# Fitting a nanobody to a bacterial polyketide cyclase

This site on a bacterial polyketide cyclase mixes greasy side chains with charged and polar ones. A binder has to cover the former without stripping water from the latter and leaving them unpartnered. Here, the structures and the verdicts on whether binding rises, falls or holds all come from computation, not measurement.

Target sequence: MSIKVAITVKDSLEHVWECWTQPDHIKEWYHAADTWYVPSAESDFKEGGAFKTRMAAMDKSGAFDFAGTFTSIVKHERIAFTLDDGRKVLVKFEEDEDGINITEEFDAAPGQAPDAQQMGWQLILRSFKSYVEN

Starting nanobody: QVQLQESGGGLVQAGGSLRLSCAASGSLSSFVVFGWYRQAPGKEREQVAGITSNGELMYADSVKGRFTISRDNDTVYLQMNSLKPEDTAVYYCAAFREIKGEPFLLRIYWGQGTQVTVSS

A model of the two together, with the target as the first chain:
Amino acid sequence: MSIKVAITVKDSLEHVWECWTQPDHIKEWYHAADTWYVPSAESDFKEGGAFKTRMAAMDKSGAFDFAGTFTSIVKHERIAFTLDDGRKVLVKFEEDEDGINITEEFDAAPGQAPDAQQMGWQLILRSFKSYVEN
Amino acid sequence: QVQLQESGGGLVQAGGSLRLSCAASGSLSSFVVFGWYRQAPGKEREQVAGITSNGELMYADSVKGRFTISRDNDTVYLQMNSLKPEDTAVYYCAAFREIKGEPFLLRIYWGQGTQVTVSS
Repeated sequence: MSIKVAITVKDSLEHVWECWTQPDHIKEWYHAADTWYVPSAESDFKEGGAFKTRMAAMDKSGAFDFAGTFTSIVKHERIAFTLDDGRKVLVKFEEDEDGINITEEFDAAPGQAPDAQQMGWQLILRSFKSYVEN
Repeated sequence: QVQLQESGGGLVQAGGSLRLSCAASGSLSSFVVFGWYRQAPGKEREQVAGITSNGELMYADSVKGRFTISRDNDTVYLQMNSLKPEDTAVYYCAAFREIKGEPFLLRIYWGQGTQVTVSS
């Protein structure tokens, strides 16, 4: 079962791609709420390369590694990866007159409500939009 | 726990308007997103609109420009204008809360649903 989320970012494709892919940018936006932050992000940004984004709660209640391996990268068009738990993710970038349309399609985690997962990933996309546009 | 109750559904002619309300039995101050979903007969439930705790708005393309989500304390509203027969569905209110220590996990609270029927 796959879940899809999307957002439109009003900026250049080059800047959107840079903010999405560069660890120094990722550290600033990769959270669903301001109660979380990213103490570290690593990316060997090539097909077969590994990435790891560590997220931590501000109140120290938990930490989580969002990590996997890139399986396809087409500059300014798409990024595919497999998470360490085997779930596949496809991110697409498409420019039109409204800006850059970003879509993420990902395998649902078992044992969690699909609508809850969709909203969590959507909130991270909204953090990205806010970061890039402000 | 928190219970959500929708109201304001009914029968309306195409081009008409309805305003849905979602009242909470408890405080919504601890939730991060509030939303409206709908399910038409034979179709999967879909998000219609959402509002984050800091006021950011989300709309499905099919309703953008016609529907407006808003919140006043513990009540969430959906103003539906220029209604079409395709908007016929059961509308559900939803509220999303963070699960402590889990950055991607949200807990959803659902309302019971209210029927909206748009006749041609």

The nanobody's CDR3 loop initially sets P103 and F104 against a hydrophobic patch around target M55 and F64. Binder V33, M58, F96, L106 and I108 meet a helix carrying target A116 and M119. Each mutant is built from and compared with the reference, the best design so far.

1. With F to T at position 96 and E to D at position 98, would the modelled complex be more or less stable? Much less stable. Binder D98 keeps the hydrogen bond to target T35, but T96 only grazes target M119, which also loses binder M58. Uncovering that methionine is a plausible cause.

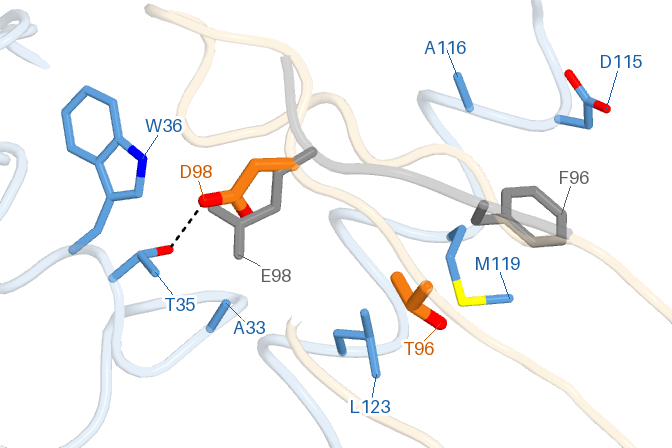
F to T at position 96 and E to D at position 98 near target M119 and T35, with old side chains gray, new ones orange and target residues blue. Only one of the repeated predictions is pictured each time, with dashes for its possible hydrogen bonds; some don't hold up in repeat predictions, and the text doesn't count them.

2. Are G to R at position 101 and L to D at position 106 neutral for predicted binding? No, they are detrimental. Binder 106 gives up its hydrophobic contact with target M119, while R101 touches little. The pose shifts, taking binder P103 off target W36, M55 and F64.

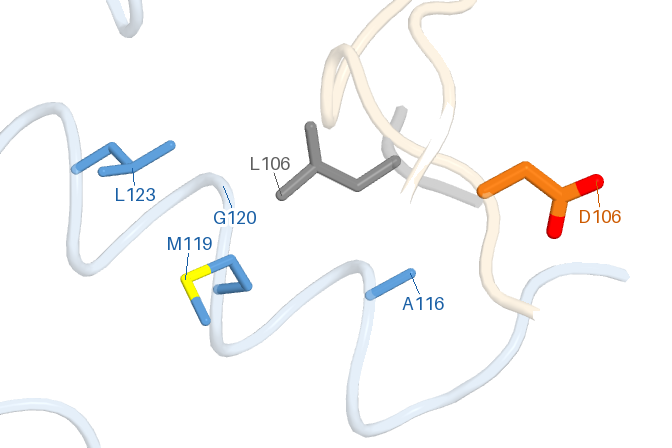
L to D at position 106 beside target A116 and M119.

3. How would predicted binding shift with K to N at position 100 and G to L at position 101? Hardly at all, so the reference stays. Binder K100 rests on target S61, whereas neither replacement holds a steady contact. New packing elsewhere, including binder E102 against target F64, may compensate.

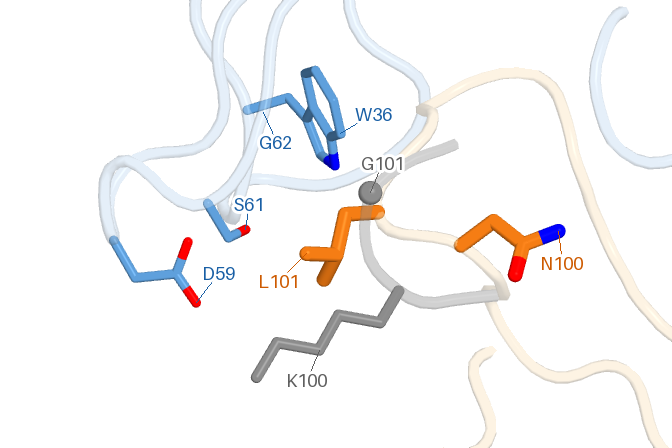
K to N at position 100 and G to L at position 101 near target D59 and S61.

4. Should you prioritize V to A at position 33 with F to M at position 104? There is no particular reason to: computed binding is about unchanged. Binder A33 keeps target M119 but loses L123. Binder M104 still reaches target M55, F66, W121 and I124, suggesting that a flexible hydrophobic chain can replace the ring.

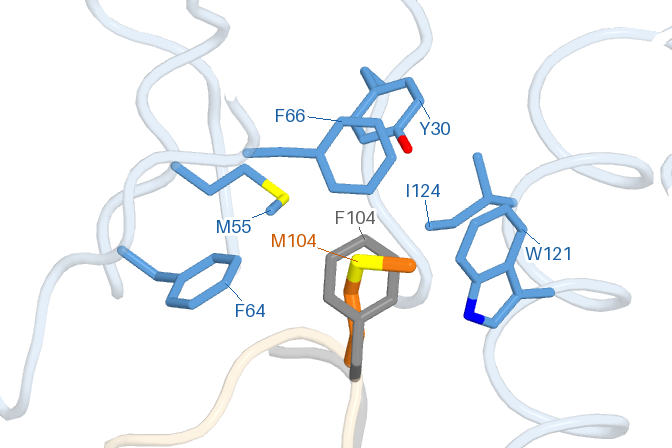
F to M at position 104 among target M55, F66, W121 and I124.

5. Do P to I at position 103 and F to I at position 104 favour or disfavour predicted binding? Neither. Both isoleucines touch target F64, but contacts with target Y30, W36, M55 and F66 disappear. The original packing here seems replaceable.

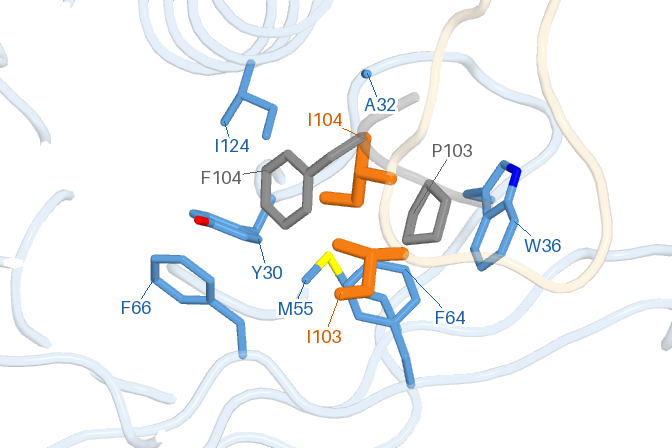
P to I at position 103 and F to I at position 104 near target W36, M55 and F64.

6. Would E to R at position 56 and E to Y at position 98 make the modelled complex more or less stable? Less stable. In CDR2, R56 gains a hydrogen bond to target S130, while binder 98 trades its bond to target T35 for one to the A33 backbone and extra packing. Losing that bond, or placing a positive charge against target R126, may outweigh the gains.

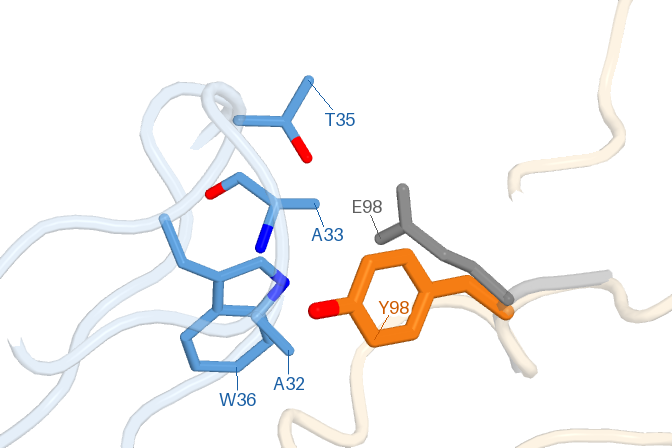
E to Y at position 98 beside target A33, T35 and W36.

7. Are S to D at position 29 and L to R at position 105 neutral for computed binding? No, they are beneficial, and this mutant becomes the reference. Binder R105 packs against target Q112 as leucine does, and adds a hydrogen bond to that polar residue. This may explain the gain, although D29 in CDR1 could contribute without steady contact.

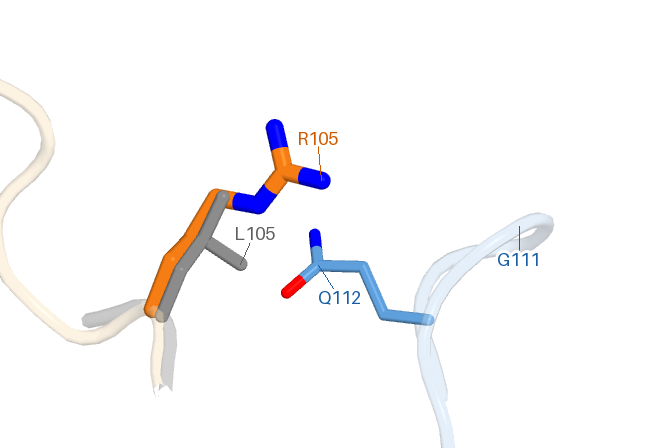
L to R at position 105 beside target G111 and Q112.

8. How would binding be expected to shift with E to R at position 102 and F to G at position 104? It is predicted to strengthen, and both mutations join the reference. Binder R102 has no steady partner, and G104 gives up the ring's contacts with target Y30, M55, F66 and I124. However, binder P103 gains target G62 and A63, and binder F96 gains target A116. Perhaps glycine lets the loop settle differently.

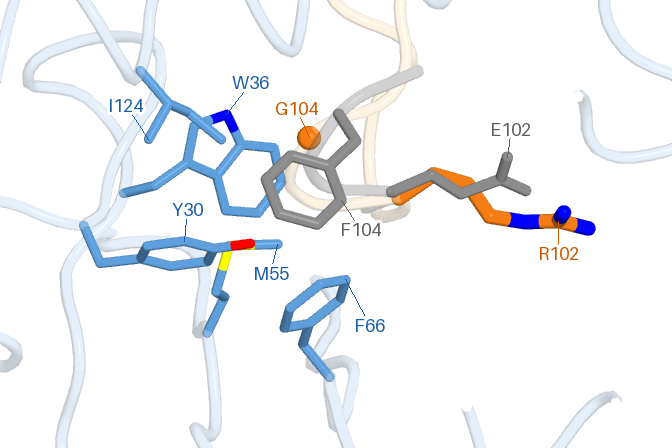
E to R at position 102 and F to G at position 104, with target W36, M55 and F66.

9. Do V to A at position 33 and F to L at position 34 deserve priority? Not particularly: predicted binding holds about level, and the reference stays. In CDR1, alanine keeps valine's contacts with target M119 and L123, while neither residue at position 34 steadily touches the target.

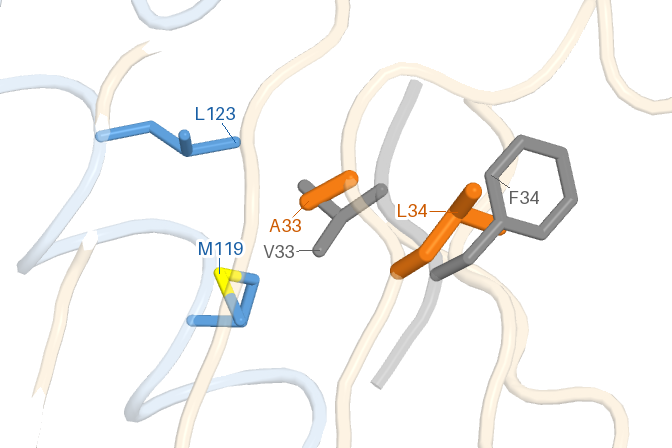
V to A at position 33 and F to L at position 34, with target M119 and L123.

10. Do F to L at position 96 and I to T at position 108 favour or disfavour modelled binding? They strongly disfavour it. Binder L96 keeps target M119 but loses A116. Where isoleucine lies against target D115 and A116, threonine only brushes the latter. Both mutations thin the hydrophobic cover on the helix, a likely cost.

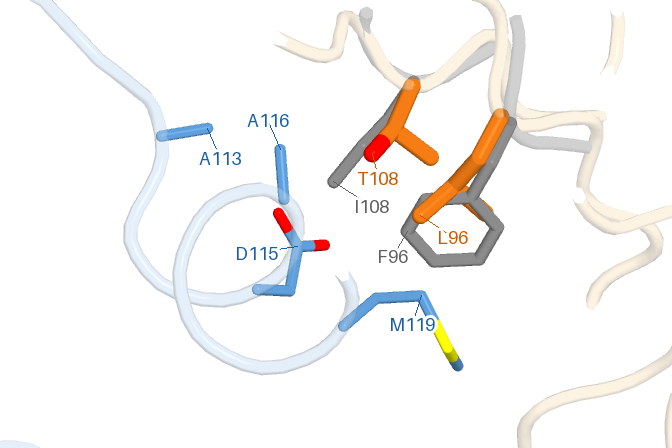
F to L at position 96 and I to T at position 108 near target D115, A116 and M119.

11. With F to Y at position 96 and L to Y at position 106, is the predicted complex more or less stable? Far less stable. Binder Y96 loses target A116, and position 106 moves from target M119 to G120 and L123. Framework residues Y37 and W110 lose target D115, suggesting that the added bulk disturbs the fit.

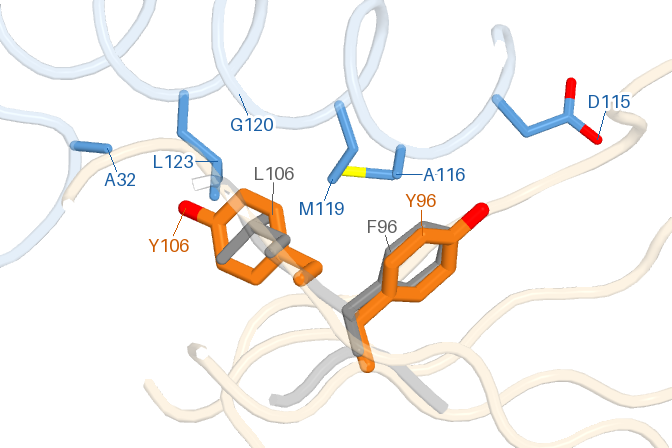
F to Y at position 96 and L to Y at position 106 near target A116, M119 and L123.

12. Are L to V at position 57 and G to A at position 104 neutral for predicted binding? No, they are detrimental. Binder V57 gains a backbone hydrogen bond to target R126 and binder A104 meets target G120, yet binder P103 loses target G62 and A63. Even a methyl group may alter how this loop sits.

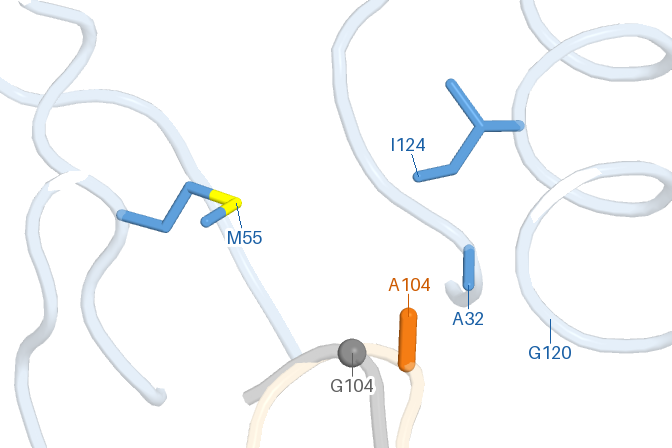
G to A at position 104 near target M55, G120 and I124.

13. How would computed binding respond to F to I at position 96 and G to R at position 104? It would weaken sharply. Binder R104 hydrogen-bonds to target Y30 and reaches M55 and F66, but binder P103 loses target M55 and G62. Binder I96 also misses target A116, so either mutation could be responsible.

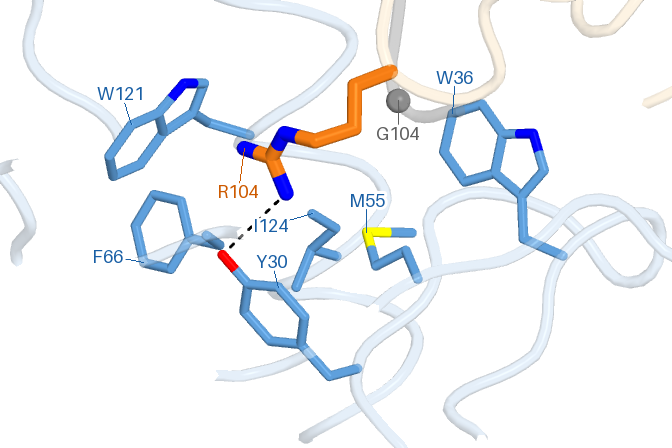
G to R at position 104 among target Y30, M55 and F66.

14. Should you prioritize G to H at position 104 with I to F at position 108? No, predicted binding falls steeply. Binder H104 reaches target F64, but the loop loses its backbone hydrogen bond to target S61. Binder F108 only skims target A116, so a larger side chain need not pack better.

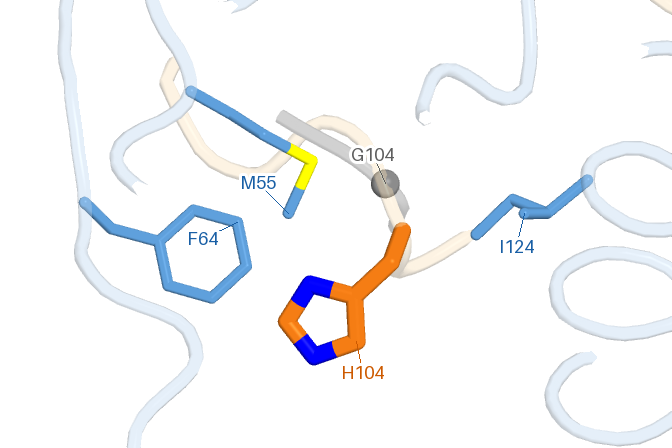
G to H at position 104 near target M55, F64 and I124.

15. Do E to G at position 56 and I to V at position 108 favour or disfavour predicted binding? They favour it, and both enter the reference. Binder 56 loses a salt bridge to target R126, V108 keeps target A116 but not D115, and binder L106 gains target G120. These contacts do not readily explain the improvement.

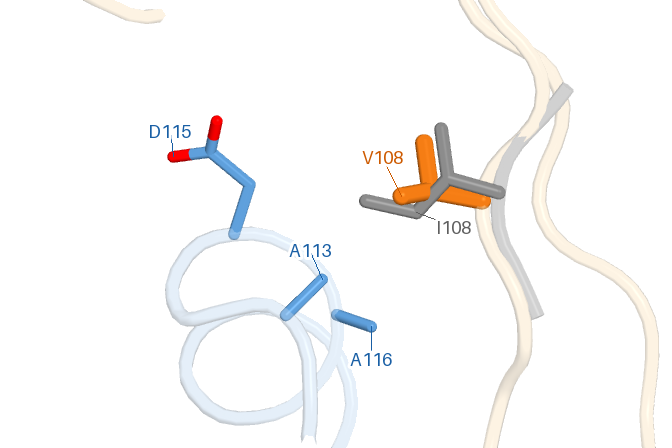
I to V at position 108 beside target A113, D115 and A116.

16. Would V to R at position 32 and P to S at position 103 leave the modelled complex more or less stable? Much less stable, though the mutant cannot be placed reliably and its contacts are unknown. In the reference, V32 touches little, whereas P103 nestles among target W36, M55 and their neighbours. Losing the rigid, nonpolar proline may matter, as may adding arginine.

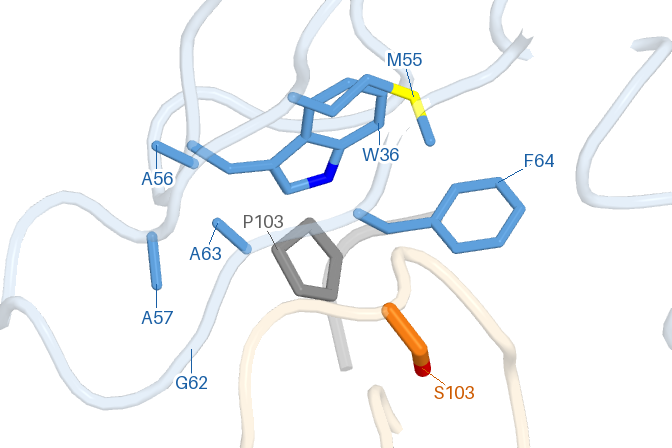
P to S at position 103, overlaid on the reference pose near target W36, M55 and G62.

17. Are F to W at position 96 and E to D at position 98 neutral for expected binding? No, they are highly detrimental. Binder W96 hydrogen-bonds to the target D115 backbone but loses A116. Binder D98 keeps its bond to target T35 without glutamate's packing. The new bond apparently cannot offset a poorer fit.

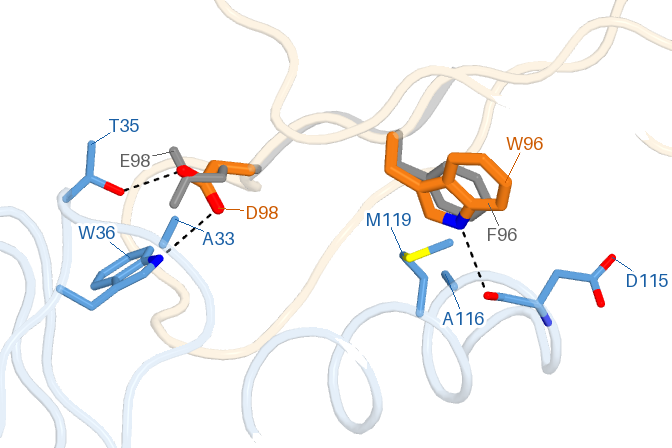
F to W at position 96 and E to D at position 98 near target T35, D115 and M119.

The best design is mutant 15, predicted to bind far better than the start. It carries D29, G56, R102, G104, R105 and V108, and its interface is modelled with confidence.

Final nanobody: QVQLQESGGGLVQAGGSLRLSCAASGSLDSFVVFGWYRQAPGKEREQVAGITSNGGLMYADSVKGRFTISRDNDTVYLQMNSLKPEDTAVYYCAAFREIKGRPGRLRVYWGQGTQVTVSS

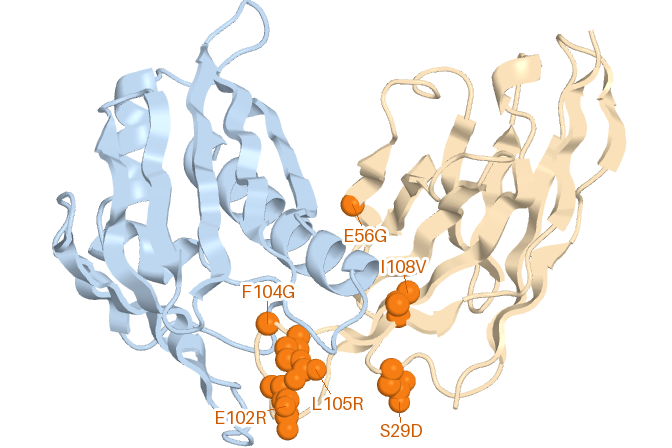
The final complex, with the target pale blue, the binder pale orange and side chains that differ from the start as orange spheres.

What does this target want? The predictions favour closely fitted hydrophobic cover over target A116 and M119: binder F96, L106 and an aliphatic valine or isoleucine at 108, supported by M58 and a small residue at 33. Every mutant replacing F96 fares far worse, although each also carries another mutation.

Near target W36 and M55, they favour binder P103 followed by glycine, though isoleucines at both positions are tolerated in the starting loop. Around these patches, the favoured design pairs binder R45 with target D115, binder E98 with target T35, binder K100 with target D59, and binder R105 with target Q112.

The predictions argue against charge or extra bulk at binder 106, polar or aromatic residues at 108, replacing E98, and restoring a side chain at 104 once glycine is there. Because the mutations come in pairs, each of these single-position preferences remains an inference.